User: The target is copper resistance protein CopC from Alphaproteobacteria, possibly just one domain of it.

Target sequence: MNGLTSMNRLAFARYLTIALLTGVTTLYLAAAAMAHSPLSKSMPADGETVSSTPAELQLQFRGEAKLVKLSLSQDGTDIPLGDSHLMQIATQHVVALPALSAGSFEVRWRALSADGHVIKGNFDFTVGE

Starting minibinder, 63 residues: DDEEERREMREELRRLQARTDAIMNEEILRVANETGNDEALSAAGQTQTAISQFFFVALQQLQ

Here is the predicted structure of the unmutated complex.
């Protein structure tokens, strides 16, 4: 009721969102084939054996990225990381780790690039205590 | 007068932008937690980017 037709604003936003989603999805399918690995490095590095338990993961992207999922597993068992590190836009992401035992770990990640495309990957490291 | 109307419209557009971005962020997180849904996640992310570009242009036209 207040302002310039509050009902028109809500309906306009919904129609606009649907129309943009449809149009952008079509154009995206035509253009999506140019990805190479967007993660420039990690700490621990992929394949690294560290002699002391890391306190954090560091993921360095080639450009700004919004981290939307990060999982850590040891021998197929997920280790919870919380969610305070997610939805942040940055080139470097630092994620605190719980205390880890010795063994092999896999990190899996998903992010949105600055243009909204999904980028994803994984890396492994080993704690050799 | 005209400047006040433009300012009020800019503020309303920023509020709508923030609300829309919050909705898209909630959708993105929910979709990102679903297994094997990279197409939906990419569509949501690109939609959010396109919406942000729309608001950027709209706000530029009201300065």
């Amino acid at each position: 009721m207040n302002g310039l037709t509050s009902m028109n604003r809500l309906a306009f936003a919904r129609y606009l969102t649907i129309a943009l989603l449809t149009g952008v999805t079509t154009l995206y399918l035509a253009a999506a084939a140019m990805a190479h690995s967007p993660l420039s490095k990690s700490m621990p590095a992929d394949g690294e054996t560290v002699s002391s338990t890391p306190a954090e993961l560091q993921l360095q992207f080639r450009g700004e990225a919004k981290l939307v999922k990060l999982s850590l597993s040891q021998d197929g068992t997920d280790i919870p990381l919380g969610d305070s590190h997610l939805m942040q836009i940055a080139t470097q992401h630092v994620v605190a780790l719980p205390a880890l035992s010795a063994g092999s770990f896999e990190v899996r990640w998903r992010a949105l690039s600055a243009d909204g495309h999904v980028i994803k990957g994984n890396f492994d490291f080993t704690v050799g205590e | 007068d005209d400047e006040e109307e433009r300012r009020e419209m800019r503020e309303e557009l920023r509020r709508l932008q923030a609300r829309t971005d919050a909705i898209m962020n909630e959708e993105i997180l929910r979709v990102a937690n679903e297994t094997g849904n990279d197409e939906a996640l990419s569509a949501a992310g690109q939609t959010q980017t396109a919406i942000s570009q729309f608001f950027f242009v709209a706000l530029q036209q009201l300065q």

What site does the binder cover?

Advisor: It lies across target strands and nearby loops. There the target's hydrophobic V68, M87, L112 and V118 sit among its positively charged K66, K69, R110 and K120, next to D115, G116 and H117. All structures and effects on binding described here are computed predictions, not laboratory measurements.

User: What do the binder mutations L29M, D38Y and Q46L do?

Advisor: Together they are predicted to be strongly deleterious. Originally, L29 in helix 1 rests on target M87. In helix 2, D38 forms salt bridges with target R110 and K120, and Q46 hydrogen-bonds to target G116 and H117. The variant cannot be placed reliably, and no single mutation can be blamed.

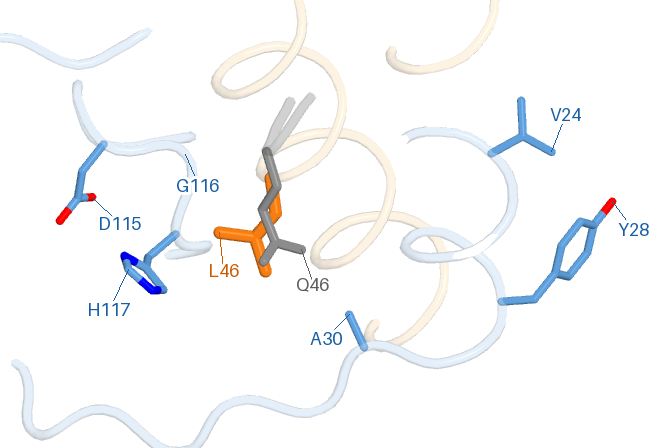
Q46L is shown near target D115, G116 and H117, with the old side chain gray, the new one orange and target residues blue. The close-ups each come from a single predicted structure, whose polar contacts are dashed; the text counts only contacts that most of the models share.

User: What about L16H, N33L and N37G?

Advisor: The predicted effect is negative. In helix 1, L16 has no lasting target contact and N33 only grazes target K69, while loop residue N37 brushes target R110. These faint contacts do not explain the loss, and the variant's placement is uncertain.

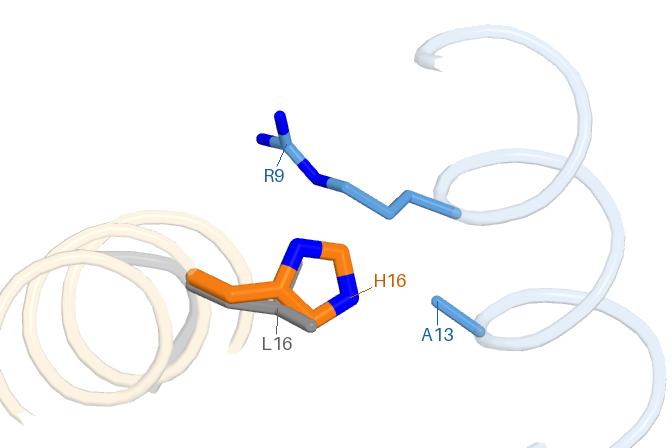
L16H is overlaid on the earlier design's pose, with target R9 and A13.

User: How does a trial of N25I, I28L and N37Y fare?

Advisor: It is computed to be highly unfavorable. In helix 1, N25 hydrogen-bonds to target K66 and touches M87, while I28 nestles against target V68, M87 and L112. Isoleucine cannot make that hydrogen bond, and leucine branches differently. Either could matter, as could the tyrosine in the loop, but no dependable pose emerges.

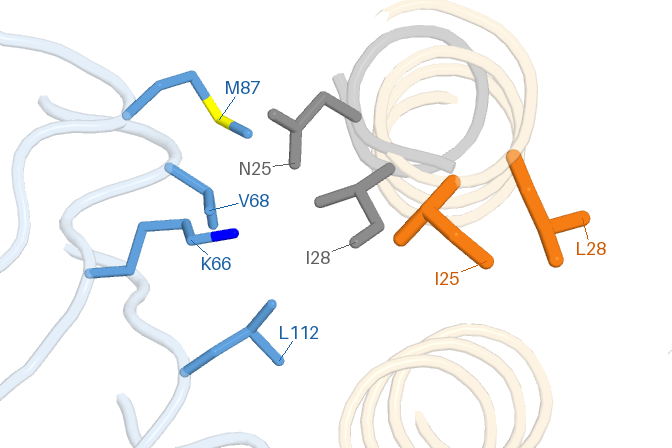
I28L and N25I are overlaid on the earlier design's pose, with target K66, V68, M87 and L112.

User: And G36E with G45A?

Advisor: The pair is predicted to be neutral and is not kept. Loop position 36 gains a salt bridge to target K69, and A45 in helix 2 packs against target L112, which glycine only skimmed. The binder shifts, adding a backbone hydrogen bond from T35 to target R110 but losing N25's bond to target K66 and Q46's contacts with target G116. Gains and losses seem to cancel.

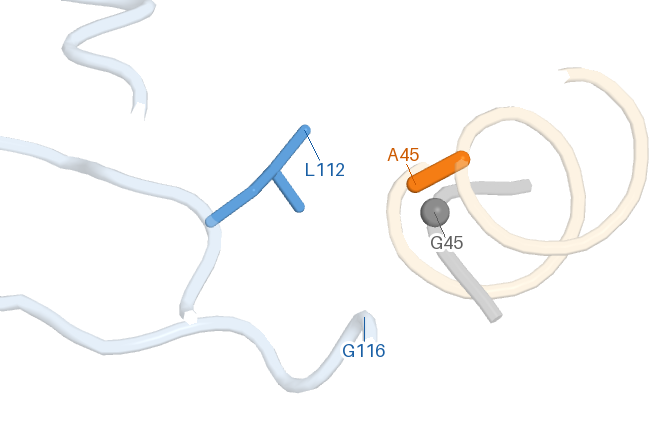
G45A is shown with target L112 and G116.

User: What does Q46P do alone?

Advisor: Its predicted effect is strongly negative. The backbone of Q46 hydrogen-bonds to that of target G116, and the residue also engages target H117. Proline lacks both a backbone NH and glutamine's polar side chain, so it may distort helix 2 and undo these contacts. Where the variant sits is unclear.

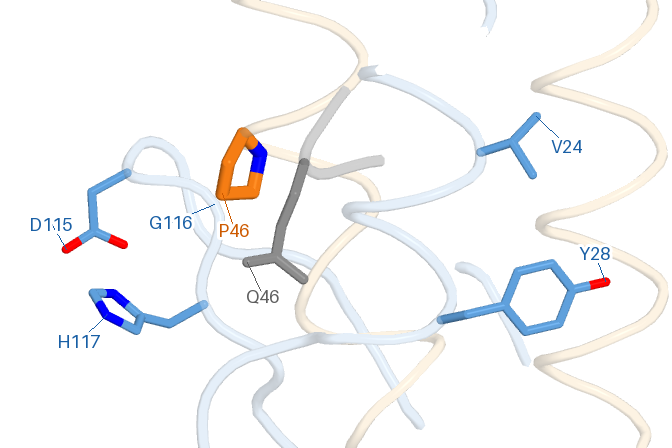
Q46P is shown with target D115, G116 and H117.

User: What happens with E12D, D38E and Q48Y?

Advisor: They are predicted to be severely deleterious. E12 in helix 1 has no regular target partner. D38E keeps the charge facing target R110 and K120 but lengthens its reach, and Q48Y in helix 2 replaces a hydrogen-bond partner of target K66 with a bulky ring. Either could spoil the polar geometry, though there is no trustworthy pose to show it.

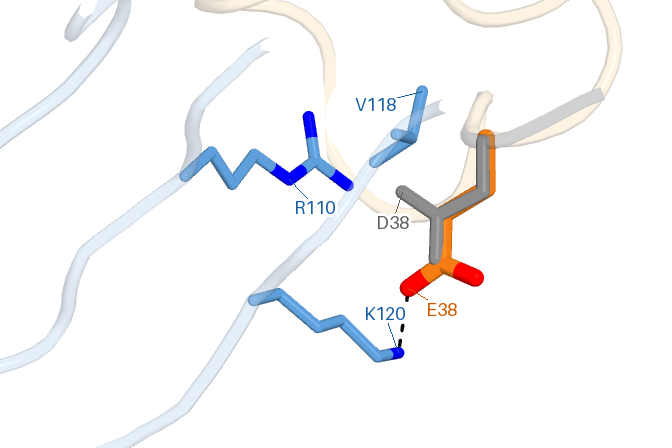
D38E is shown with target R110, V118 and K120.

User: And D38Y, Q46R and Q48R together?

Advisor: This trial is computed to be very unfavorable. It removes the acid paired with target R110 and K120 and puts arginines where glutamines met target H117 and K66. A lysine-rich site plausibly repels the added positive charge, and the binder has no clear placement.

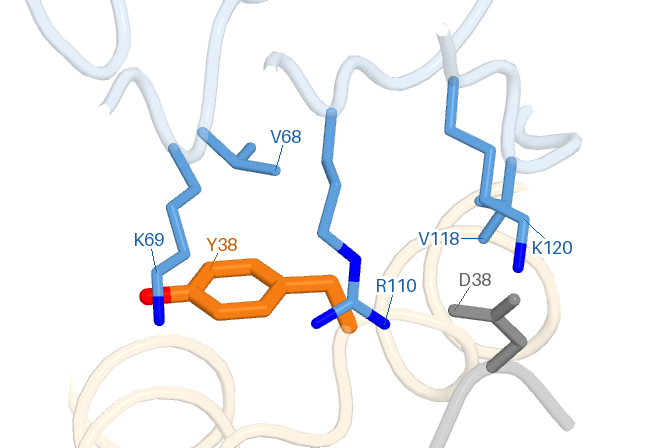
D38Y is overlaid on the earlier design's pose, with target V68, K69, R110, V118 and K120.

User: What about D38Y by itself?

Advisor: It is predicted to be deleterious. Tyrosine cannot replace aspartate's salt bridges to target R110 and K120, which probably explains why the pose becomes uncertain. Both combinations containing D38Y fare worse still, suggesting that their other mutations add harm.

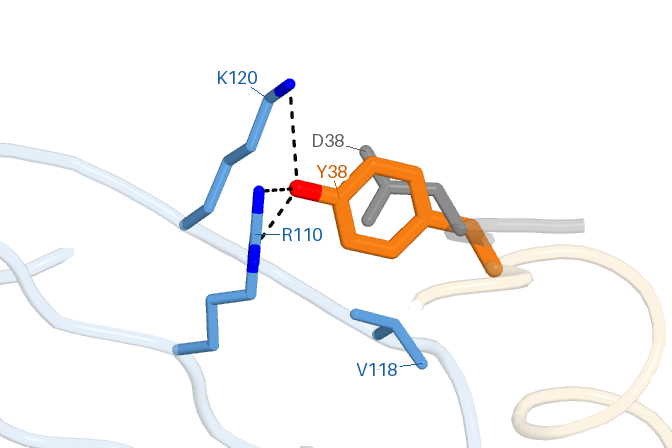
D38Y is shown with target R110, V118 and K120.

User: How does N25L fare?

Advisor: The predicted effect is negative. Leucine could in principle lie against target M87, but it cannot accept the hydrogen bond from target K66. The variant lacks a reliable pose, and the polar amide seems more useful here than extra hydrophobic surface.

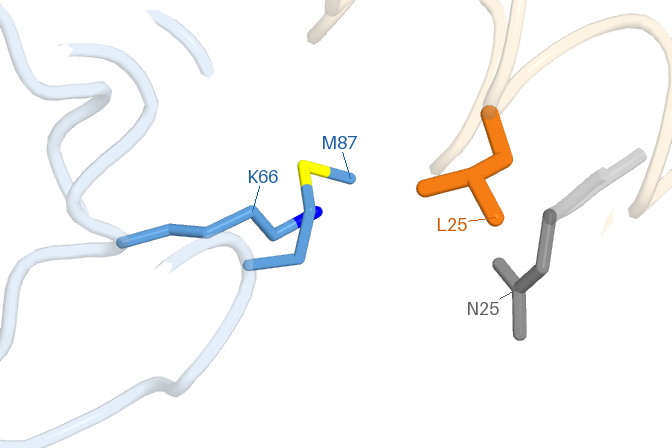
N25L is shown with target K66 and M87.

User: What about I28V, S42L and Q46I?

Advisor: The set is computed to be unfavorable. Valine offers less bulk to target V68, M87 and L112, leucine enlarges a small helix 2 residue beside target V118, and isoleucine removes the amide near target H117. The new contacts are unresolved, and the effects cannot be separated.

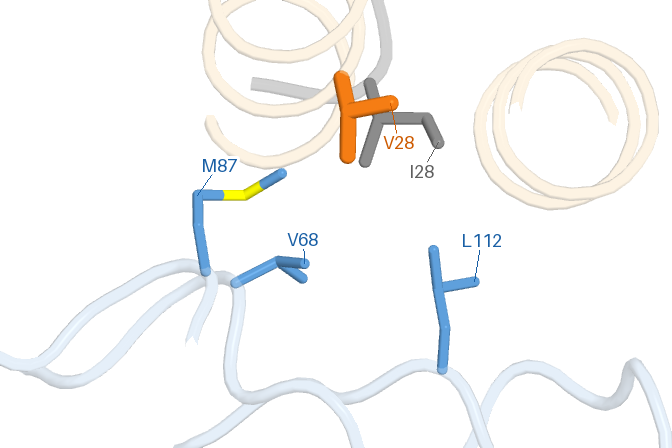
I28V is shown with target V68, M87 and L112.

User: What does L41A do?

Advisor: It is predicted to be strongly deleterious, so the starting sequence remains the best design so far. L41 in helix 2 leans on target V118. Alanine is probably too short to fill that hydrophobic space, and the binder no longer docks convincingly.

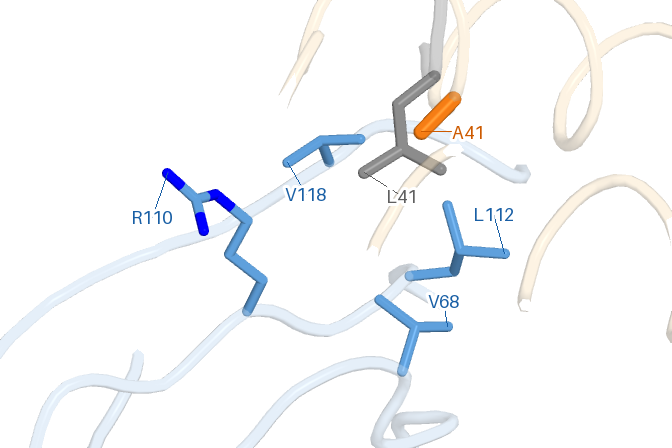
L41A is shown with target V68, R110, L112 and V118.

User: How about L29F, A43H and A50R?

Advisor: They are predicted to be beneficial, and all enter the best design so far. Where L29 meets only target M87, F29 also reaches target D83 and L86. H43 and R50 in helix 2 make no persistent target contact, like the alanines they replace. Elsewhere, N33 gains a hydrogen bond to the backbone of target V68, while A32 loses its backbone bond to target R110 and D38 its packing against target K120. The ring's broader coverage is a plausible cause, but this trial does not isolate it.

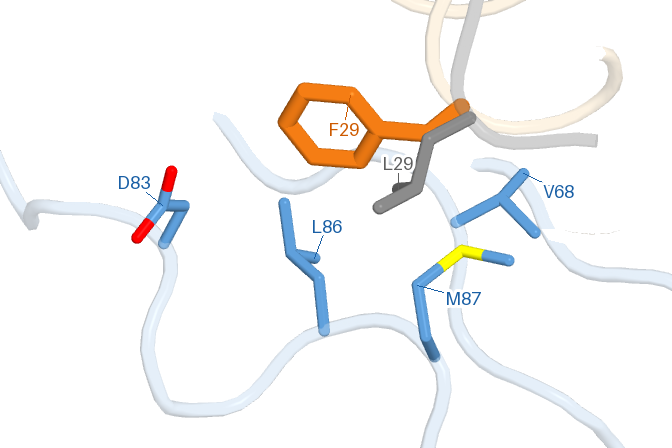
L29F is shown with target V68, D83, L86 and M87.

User: And T20I with E27R?

Advisor: The predicted effect is positive, and both are carried forward. Neither helix 1 position holds a steady target contact before or after, so the contacts do not explain the gain.

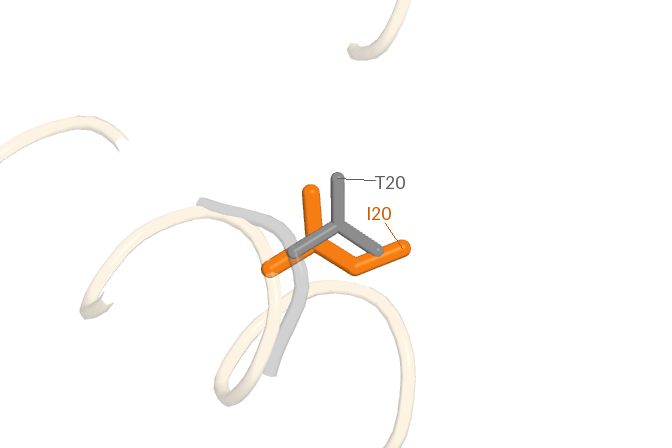
T20I is shown, with no target residue near enough to draw.

User: What happens with I28M and Q46F?

Advisor: They are computed to be highly unfavorable against the best design so far. M28 lies against target K66 instead of V68, M87 and L112. F46 only grazes target D115 and G116, losing glutamine's backbone bond to G116 and its packing there and on H117. T49 also leaves target D115. New contacts from N33, D38 and S42 to target K69, V118 and G116, respectively, apparently cannot compensate.

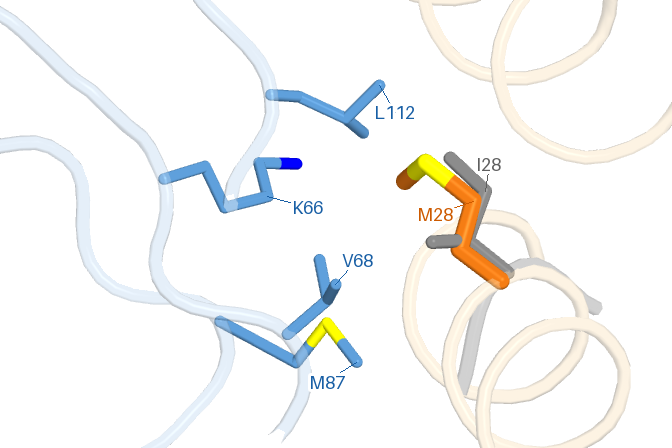
I28M is shown with target K66, V68, M87 and L112.

User: What about I28Q and F29R?

Advisor: The predicted effect is strongly negative. Q28 hydrogen-bonds to target K66 and still touches L112, but gives up V68 and M87. R29 keeps the ring's packing partners and adds a salt bridge to target D83. A32 regains its bond to target R110, while N33 loses its bond to target V68. The new polar contacts seem a poor exchange for hydrophobic packing, though either mutation could be responsible.

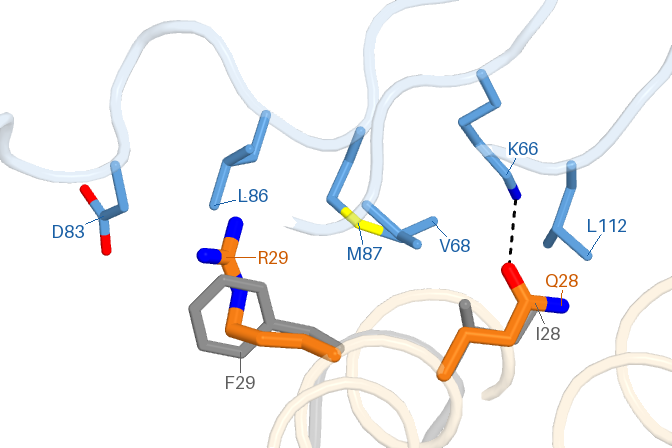
I28Q and F29R are shown with target K66, V68, D83, L86, M87 and L112.

User: How does Q48I fare?

Advisor: It is predicted to be severely deleterious. Q48 hydrogen-bonds to target K66, whereas isoleucine hardly reaches it. With no other contact changing, the likely cost is leaving that lysine without one of its polar partners.

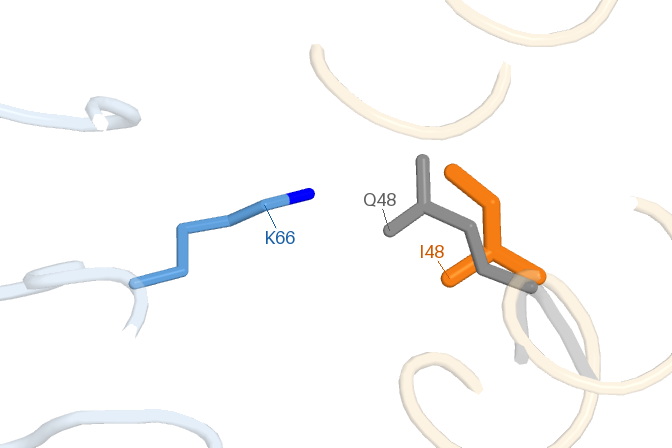
Q48I is shown with target K66.

User: And T49V?

Advisor: It is computed to be favorable and is kept. Both side chains rest against target D115 from helix 2, while I28 loses its packing on target V68. Valine swaps a hydroxyl for a methyl, which may suit a partly buried position, but the contacts do not account for the gain.

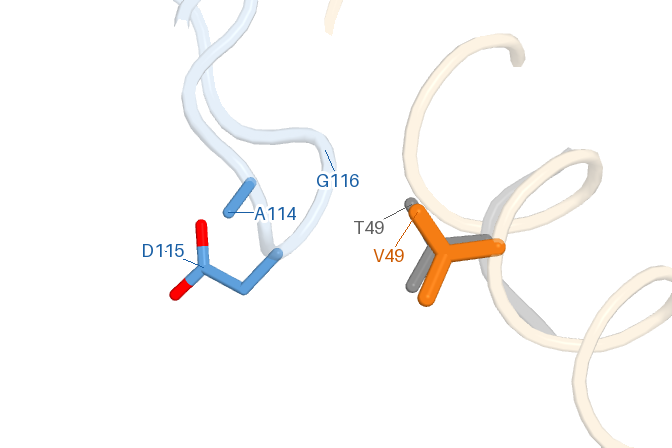
T49V is shown with target A114, D115 and G116.

User: Which design is best overall?

Advisor: The one carrying T20I, E27R, L29F, A43H, T49V and A50R. Their combined predicted effect is strongly positive relative to the start, and the interface is modelled with confidence.

Final sequence: DDEEERREMREELRRLQARIDAIMNERIFRVANETGNDEALSHAGQTQVRISQFFFVALQQLQ

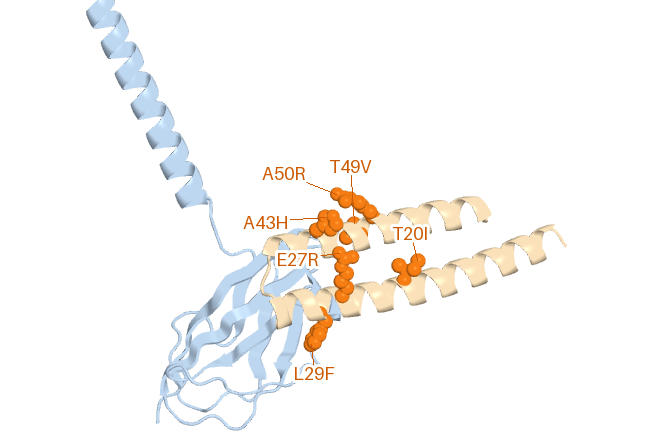
The whole final complex is shown with the target pale blue, the binder pale orange and side chains that differ from the start as orange spheres.

User: What does this target want from a binder?

Advisor: The predictions favor hydrophobic side chains over its nonpolar patch: I28 on target M87 and L112, L41 on target L112 and V118, and probably an aromatic F29 across target D83, L86 and M87. At binder position 49, beside target D115, they prefer valine to threonine.

Around that patch they favor matched polar partners: a short acid at 38 for target R110 and K120, amides at 25 and 48 for target K66, and glutamine at 46 against target G116 and H117.

They argue against making those polar positions hydrophobic, shrinking L41 or putting proline at 46. Replacing I28 or placing arginines at 46 and 48 also looks risky, though that evidence comes only from combined mutations. An added salt bridge is not by itself a sign of better predicted binding when existing packing or hydrogen bonds are lost along with it.